Client: My target is a MoaD/ThiS family protein from Actinomycetes: MADPHSISVRYFAAAADVSGCRSEVVAISPDNTLAELVAVLVGRYGPEMERVLSVSAFLVGDELTRDVSRASGSAVDILPPFAGG

The starting nanobody, numbered sequentially along its chain, is: QVQLVETGGGLVQAGGSLRLSCAASGNIFSIDLMGWFRQAPGKQRELVAAIWDDGSTQYADSVKGRFTISRDNTKGSVYLQMNSLKPEDTAVYYCAALLKDSGPGGYAYWGRGTQVTVSS

Here is the predicted structure of the unmutated complex.
Amino acid sequence: MADPHSISVRYFAAAADVSGCRSEVVAISPDNTLAELVAVLVGRYGPEMERVLSVSAFLVGDELTRDVSRASGSAVDILPPFAGG
Amino acid sequence: QVQLVETGGGLVQAGGSLRLSCAASGNIFSIDLMGWFRQAPGKQRELVAAIWDDGSTQYADSVKGRFTISRDNTKGSVYLQMNSLKPEDTAVYYCAALLKDSGPGGYAYWGRGTQVTVSS
């Protein structure tokens, strides 16, 4: 019986458009950095996701940051601006 | 350094309206994102509405069509107009500001929060 480490991701605005979903579970450890989560999502959804994530803020627990070097934790909200372009 | 002060919370009956204000002081021209987040007891903090310095906005699905965020970049102020309030909107509402180049270890500045209570 395996109990894989996973991260719950919620996508807002352009991130939801690119992923085609409002939320998903990503099977990587919450001890991984946000940068590693970003790399997984870019690999999954391609360069449009890379553009969106590069301008996004991240809500991790009760903290809002752009610092992707921190641990991602078990729940991450991705908050890109909704500007056209 | 940025300091944030929220005003406008209170007790209101369901269906009513409130307008929250958040005034930033200090290094206000370095702020990129301002927003409102809320937290009910025992729940995780969640996005309500955010607005960037270029005017881009986003809202939680639960408040779309009922809440409107606006921002005055010259005053460093952000506002949240809350209409058609429901008991599930009851929470402490926090103003947050994130700087344009918050480097490693940089996090948002938060206000102390203002209580919004919606009674049925």

Where does it sit?

Consultant: It covers target strand residues including Phe12, Leu59, Leu64 and Leu79, the loop around Arg66, and the Pro80 to Ala83 stretch. All structures and changes in binding here come from computation, not measurement. Each variant is compared with the parent, the best design up to that point.

Client: What about Q58K/G105N? In CDR2, Gln58 touches target Ala13 and Leu79 and hydrogen-bonds to the Pro80 backbone. Gly105 in CDR3 has no steady contact.

Consultant: Predicted binding is weaker, and the variant has no reliable pose. Lysine may bring an unpaired charge to a largely nonpolar patch, though either replacement could be responsible.

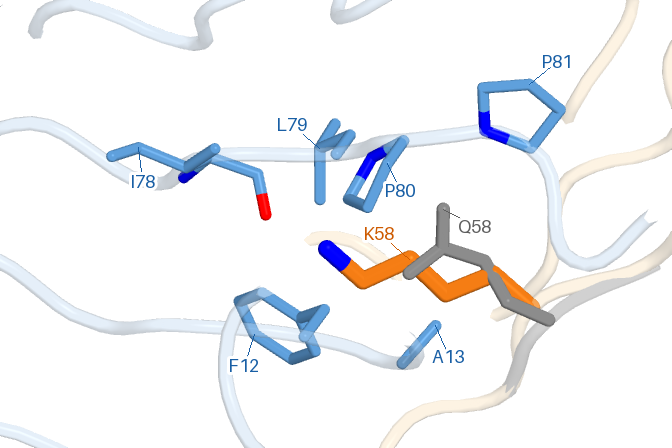
Q58K overlaid on the parent's pose near target Ala13, Leu79 and Pro80, with the old side chain gray, the new one orange and the target blue. Here and below, any dashes link polar atoms that lie close in one sampled model; some don't hold up in repeat predictions, and the text doesn't count them.

Client: And M34Y/Q58K? That pairs the same Gln58 replacement with one at CDR1's Met34, which makes no lasting contact.

Consultant: It ranks far worse and cannot be placed with confidence. Lys58 is the common suspect, but tyrosine might also crowd the nanobody's core.

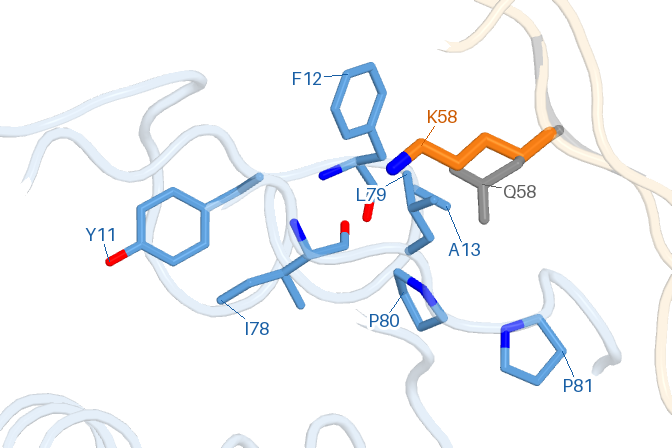
Q58K overlaid on the parent's pose near target Phe12, Ala13 and Pro80.

Client: How about W52F/Y59D in CDR2? Trp52 lies against target Leu79, Pro80 and Pro81, while Tyr59 grazes target Phe12.

Consultant: This is expected to be a weaker binder, with an uncertain pose. Phenylalanine plausibly covers less of the target's prolines than tryptophan does.

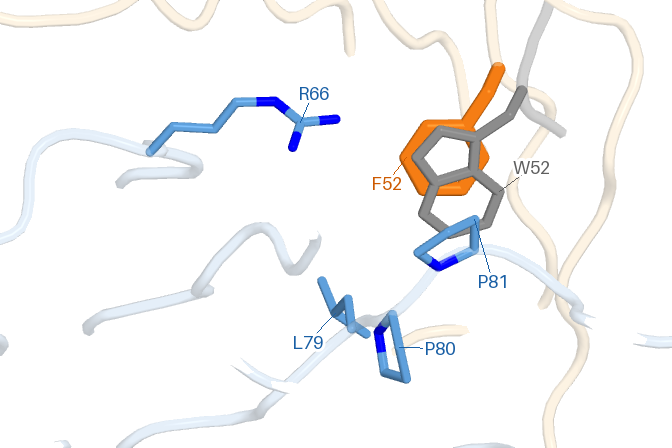
W52F beside target Leu79, Pro80 and Pro81.

Client: What of A96P/Y107F in CDR3? Ala96 brushes target Leu64, and Tyr107 rests on target Glu63, Thr65 and Arg70.

Consultant: It ranks worse, with no dependable contacts to interpret. Proline may distort the strand leading into CDR3; the lost hydroxyl's role is unclear.

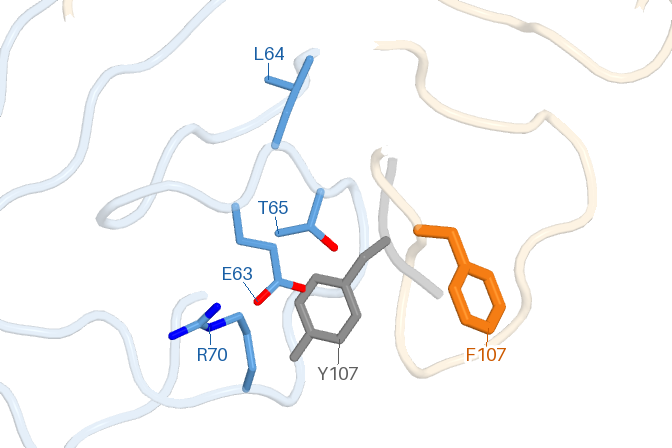
Y107F beside target Glu63, Thr65 and Arg70.

Client: Does Q58K/Y107P help? It replaces both the glutamine by target Pro80 and the tyrosine by target Thr65.

Consultant: Predicted binding is much weaker, and the pose is unresolved. Besides the possible cost of lysine, proline could bend CDR3 away from the target's strand.

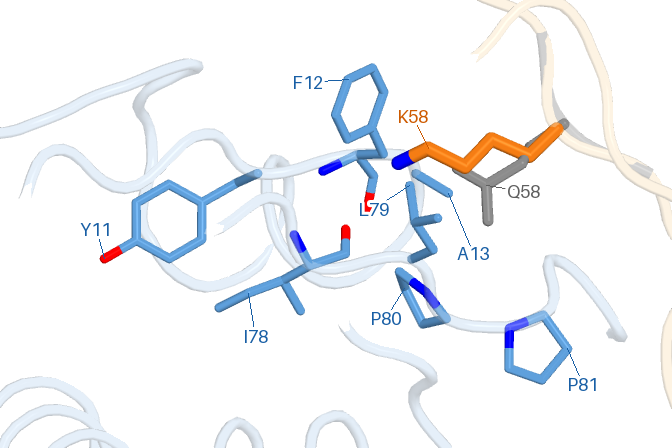
Q58K overlaid on the parent's pose near target Ala13, Leu79 and Pro80.

Client: And S56P/Y107I? Along with that tyrosine, it changes CDR2's Ser56, which touches target Phe82 and Ala83 and hydrogen-bonds to the latter's backbone.

Consultant: It ranks better and becomes the parent. Pro56 sits against target Pro81 and Phe82, where its nonpolar ring probably fits well. Ile107 has no steady contact, and the binder's Gly106 and Ala108 lose backbone hydrogen bonds. Meanwhile, binder Leu33 and Leu47 reach target Leu64 and Leu79 respectively, and binder Glu46 forms a salt bridge with target Arg10. Neither replacement can take sole credit.

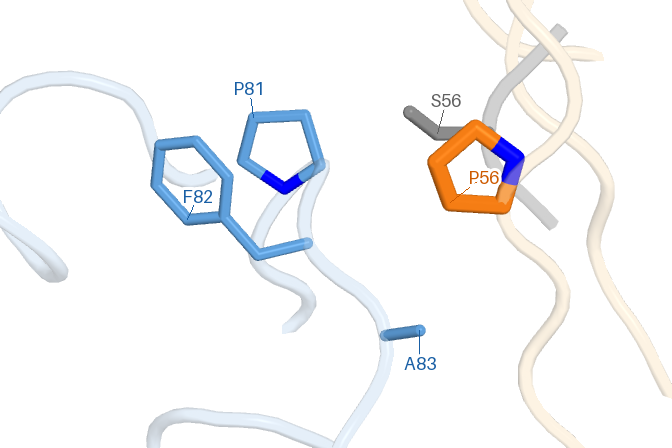
S56P beside target Pro81, Phe82 and Ala83.

Client: What happens with D32G/L98Y? Asp32 in CDR1 forms a salt bridge with target Arg66, and Leu98 in CDR3 touches target Leu64 and Arg66.

Consultant: Expect a much weaker binder, with no trustworthy pose. Glycine removes the arginine's charge partner, and tyrosine may be too bulky beside it.

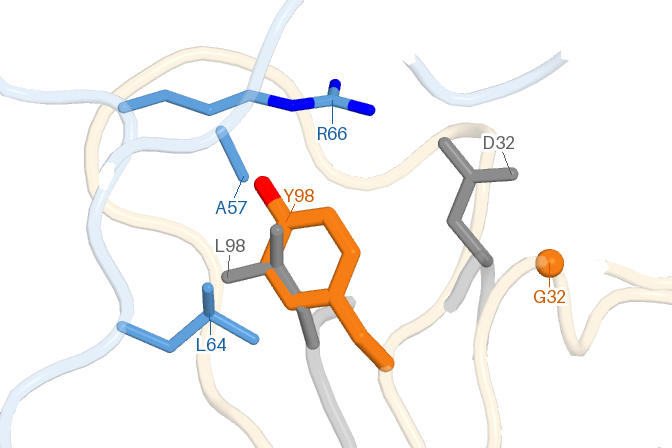
D32G/L98Y near target Ala57, Leu64 and Arg66.

Client: And P56A/K100R? Pro56 leans on target Pro81 and Phe82, while CDR3's Lys100 just reaches target Arg66.

Consultant: The variant ranks far worse, and its placement is uncertain. Alanine offers less surface and rigidity than proline, which may matter, though Arg100 could contribute.

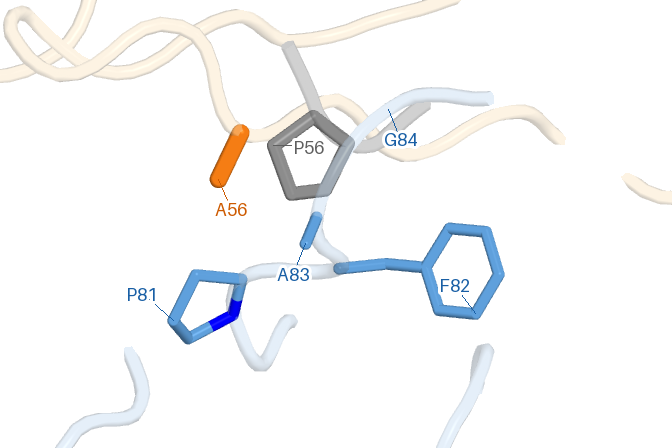
P56A beside target Pro81, Phe82 and Ala83.

Client: How does D32Y/Y59W fare? It changes the aspartate paired with target Arg66 and the tyrosine skimming target Phe12.

Consultant: Predicted binding is far weaker. Tyr32 lies along target Arg66 and hydrogen-bonds to the target's Val55 backbone, while Trp59 remains peripheral. Binder Glu46 loses its salt bridge, and Trp52 loses contact with target Ala57 and its hydrogen bond to Pro80. A neutral ring seems a poor substitute for the charge pair.

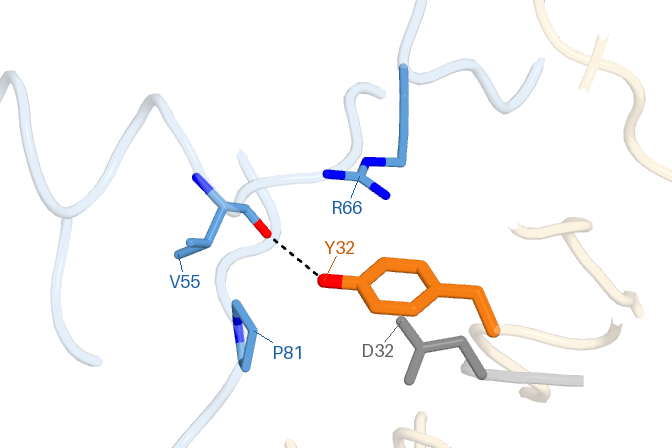
D32Y beside target Val55, Arg66 and Pro81.

Client: What about W52F/A108W? Trp52 covers target Ala57, Pro80 and Pro81 and hydrogen-bonds to the Pro80 backbone. CDR3's Ala108 touches target Leu64.

Consultant: It ranks far worse, without a credible pose. Phenylalanine lacks tryptophan's hydrogen-bonding ring NH, and Trp108 may crowd the target's strand.

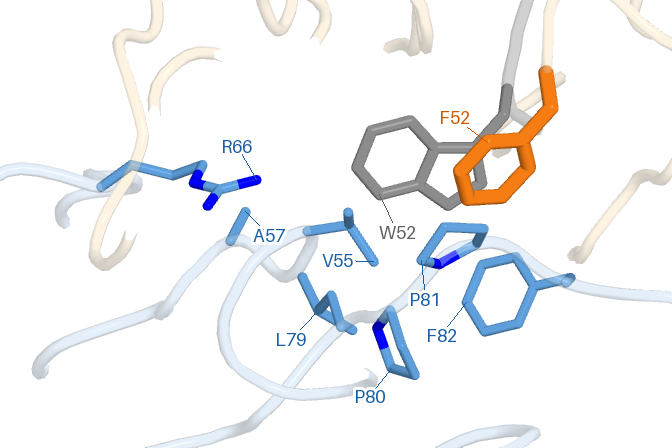
W52F near target Ala57, Pro80 and Pro81.

Client: And Q58N/Y59D? Gln58 now touches target Phe12 and Ala13, still bonding to the Pro80 backbone, and Tyr59 only grazes Phe12.

Consultant: Predicted binding is stronger, so both replacements carry forward. Asn58 keeps the hydrogen bond and nestles against target Phe12 and Leu79; the shorter amide may fit more neatly. Asp59 stays marginal. Its tolerance here points toward Phe52 as the problem in W52F/Y59D, although the parents differ.

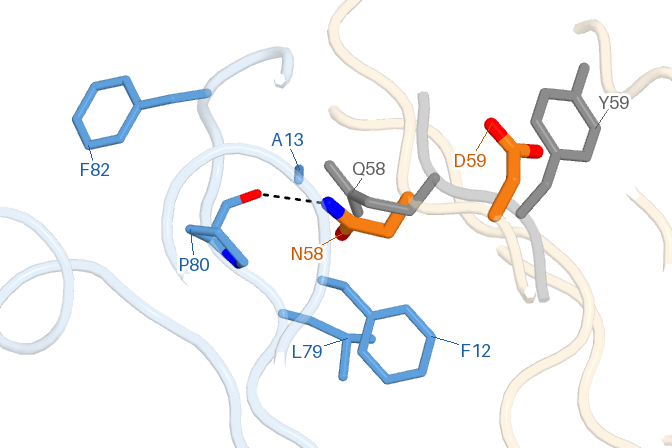
Q58N/Y59D beside target Phe12, Leu79 and Pro80.

Client: What would N58Y/A96Y do? Asn58 has those contacts with target Phe12, Leu79 and Pro80, and Ala96 lightly touches target Leu64.

Consultant: It is expected to be a far weaker binder, and no pose is convincing. Both positions may lack room for an aromatic ring.

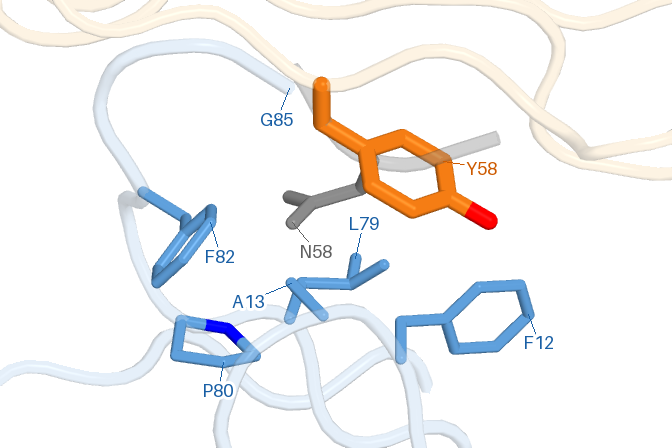
N58Y beside target Phe12, Leu79 and Pro80.

Client: How about P56E/K100T, replacing the proline against target Pro81 and Phe82 and the lysine at the fringe of target Arg66?

Consultant: It ranks far worse. Glu56 keeps target Pro81 and hydrogen-bonds to the Ala83 backbone but loses Phe82, and Thr100 has no stable contact. Binder Leu99 loses its backbone bond to target Arg66, and binder Trp110 leaves target Leu64. Nonpolar contact may matter more at 56 than a hydrogen bond.

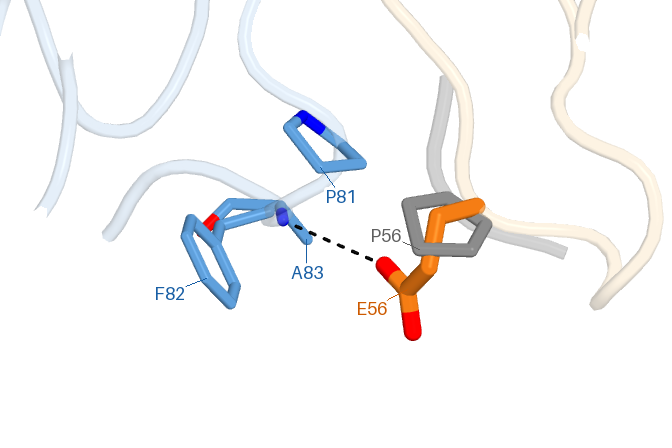
P56E beside target Pro81, Phe82 and Ala83.

Client: And D53I/G106N? Asp53 in CDR2 has no steady contact, and Gly106 in CDR3 brushes target Arg66.

Consultant: This is expected to be a stronger binder, and it is the new parent. Ile53 makes no steady contact either, but Asn106 forms backbone hydrogen bonds with target Thr65 and Arg66, while binder Gly105 loses its bond to Arg66. Binder Ile107 meets target Glu63 and Thr65, and Ala108 again pairs backbones with target Leu64. CDR3 seems better aligned along the strand, though an indirect effect of Ile53 remains possible.

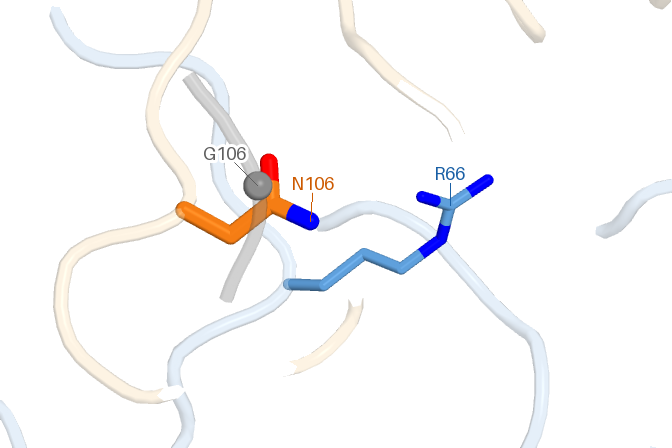
G106N beside target Arg66.

Client: What about D101G/A108G in CDR3? Asp101 grazes target Arg66, and Ala108 meets target Leu64 through both packing and backbone pairing.

Consultant: Predicted binding is essentially unchanged, so the parent stays. Gly101 gains a backbone bond to target Arg66, and Gly108 keeps the pairing but not the packing. Binder Leu98 and Trp110 reach target Leu64 and Asp62 respectively, while Ile107 leaves target Thr65. Gains and losses may cancel.

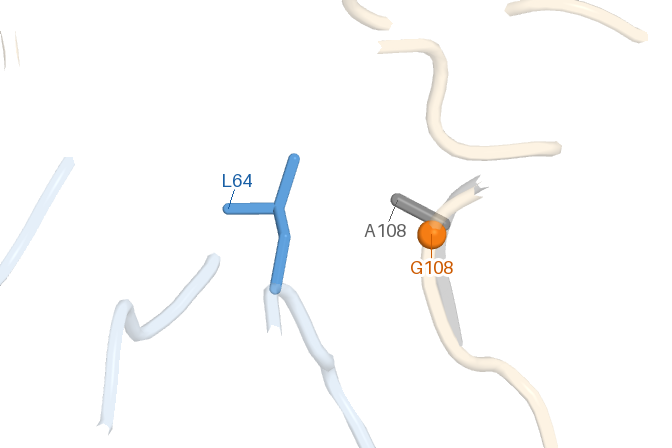
A108G beside target Leu64.

Client: And N58F/I107P? Asn58 touches target Leu79 and bonds to the Pro80 backbone, and Ile107 rests on target Glu63 and Thr65.

Consultant: It ranks far worse and has no secure placement. Phenylalanine cannot supply an amide's hydrogen bond, and proline may again disturb CDR3's path.

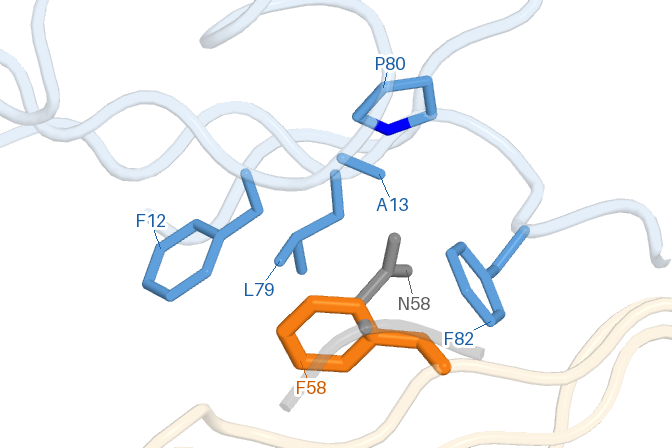
N58F beside target Phe12, Leu79 and Pro80.

Client: What follows from W52G/N106S? Trp52 spans target Ala57, Pro80 and Pro81, and Asn106 bonds with target Thr65 and Arg66.

Consultant: Predicted binding is much weaker. Gly52 has no steady contact, and Ser106 keeps only the Thr65 bond. Binder Pro56 comes off target Pro81 and Phe82, and Ile107 off Thr65, despite new contacts from binder Thr57 to target Pro81 and binder Asp61 to target Arg22. Losing the large ring probably unseats CDR2.

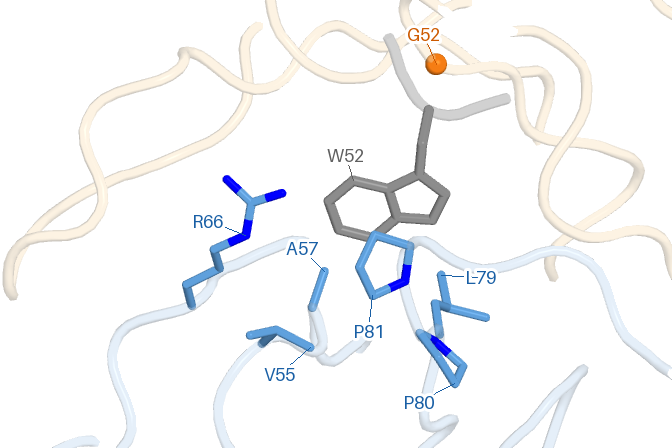
W52G near target Ala57, Pro80 and Pro81.

Client: How about N106R/A108Y, changing the asparagine bonded to target Thr65 and Arg66 and the alanine paired with target Leu64?

Consultant: A far weaker binder is expected. Arg106 has no lasting contact, and Tyr108 touches target Glu63 and Leu64 but loses the backbone pairing. Binder Arg45 and Ile107 also lose contacts, while Asp61, Leu98 and Trp110 gain some. Bulk, or repulsion from target Arg66, may pry CDR3 off the strand.

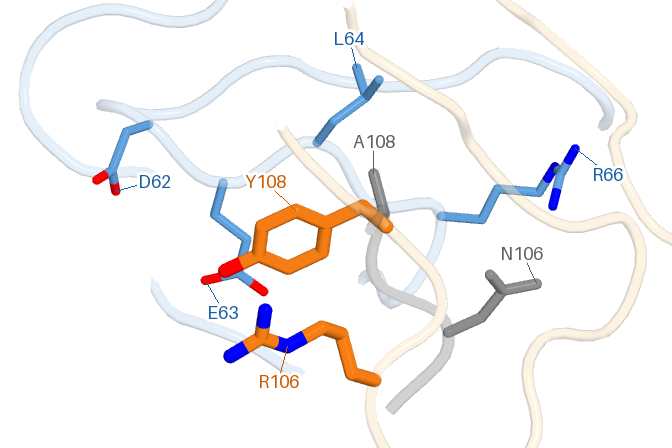
N106R/A108Y near target Glu63, Leu64 and Arg66.

Client: And D101G/S102P in CDR3? Asp101 skims target Arg66, and Ser102 has no steady contact.

Consultant: It ranks better and becomes the parent. Gly101 still only skims target Arg66 and Pro102 makes no steady contact, but binder Gly103 now pairs backbones with target Asp67. Glycine followed by proline may shape a turn that presents that backbone.

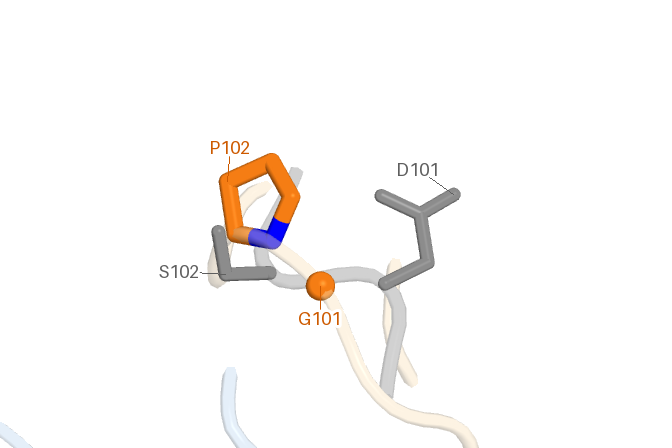
Close-up of D101G/S102P.

Client: Which design comes out on top?

Consultant: That one, carrying D53I/S56P/Q58N/Y59D/D101G/S102P/G106N/Y107I. It ranks far better than the start, and its predicted interface is confident: QVQLVETGGGLVQAGGSLRLSCAASGNIFSIDLMGWFRQAPGKQRELVAAIWIDGPTNDADSVKGRFTISRDNTKGSVYLQMNSLKPEDTAVYYCAALLKGPGPGNIAYWGRGTQVTVSS

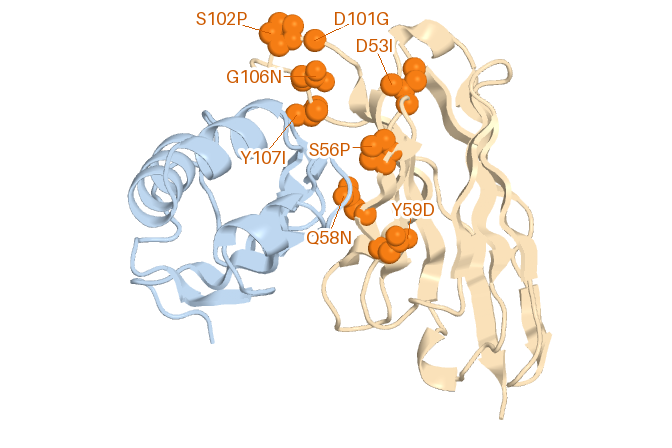
The final complex, with the target pale blue, the binder pale orange and side chains that differ from the start as orange spheres.

Client: So what does this target want from a binder?

Consultant: The predictions favor rings against the target's Pro80 to Phe82 stretch, from binder Trp52 and Pro56, with a short amide at 58 bonding to the Pro80 backbone. They favor an acid at binder 32 facing target Arg66, and a CDR3 that hydrogen-bonds along target Leu64 to Asp67, with Asn106, a small residue at 108 and a glycine-proline turn.

In the framework, never varied here, binder Phe37, Leu47 and Trp110 cover the target's Phe12 and leucine patch, while binder Asp61 pairs with target Arg22.

The predictions argue against shrinking Trp52, replacing Pro56 or Asp32, lysine or aromatics at 58, proline at 107 and bulky rings at 108. Because every replacement comes paired with another, each preference remains an inference.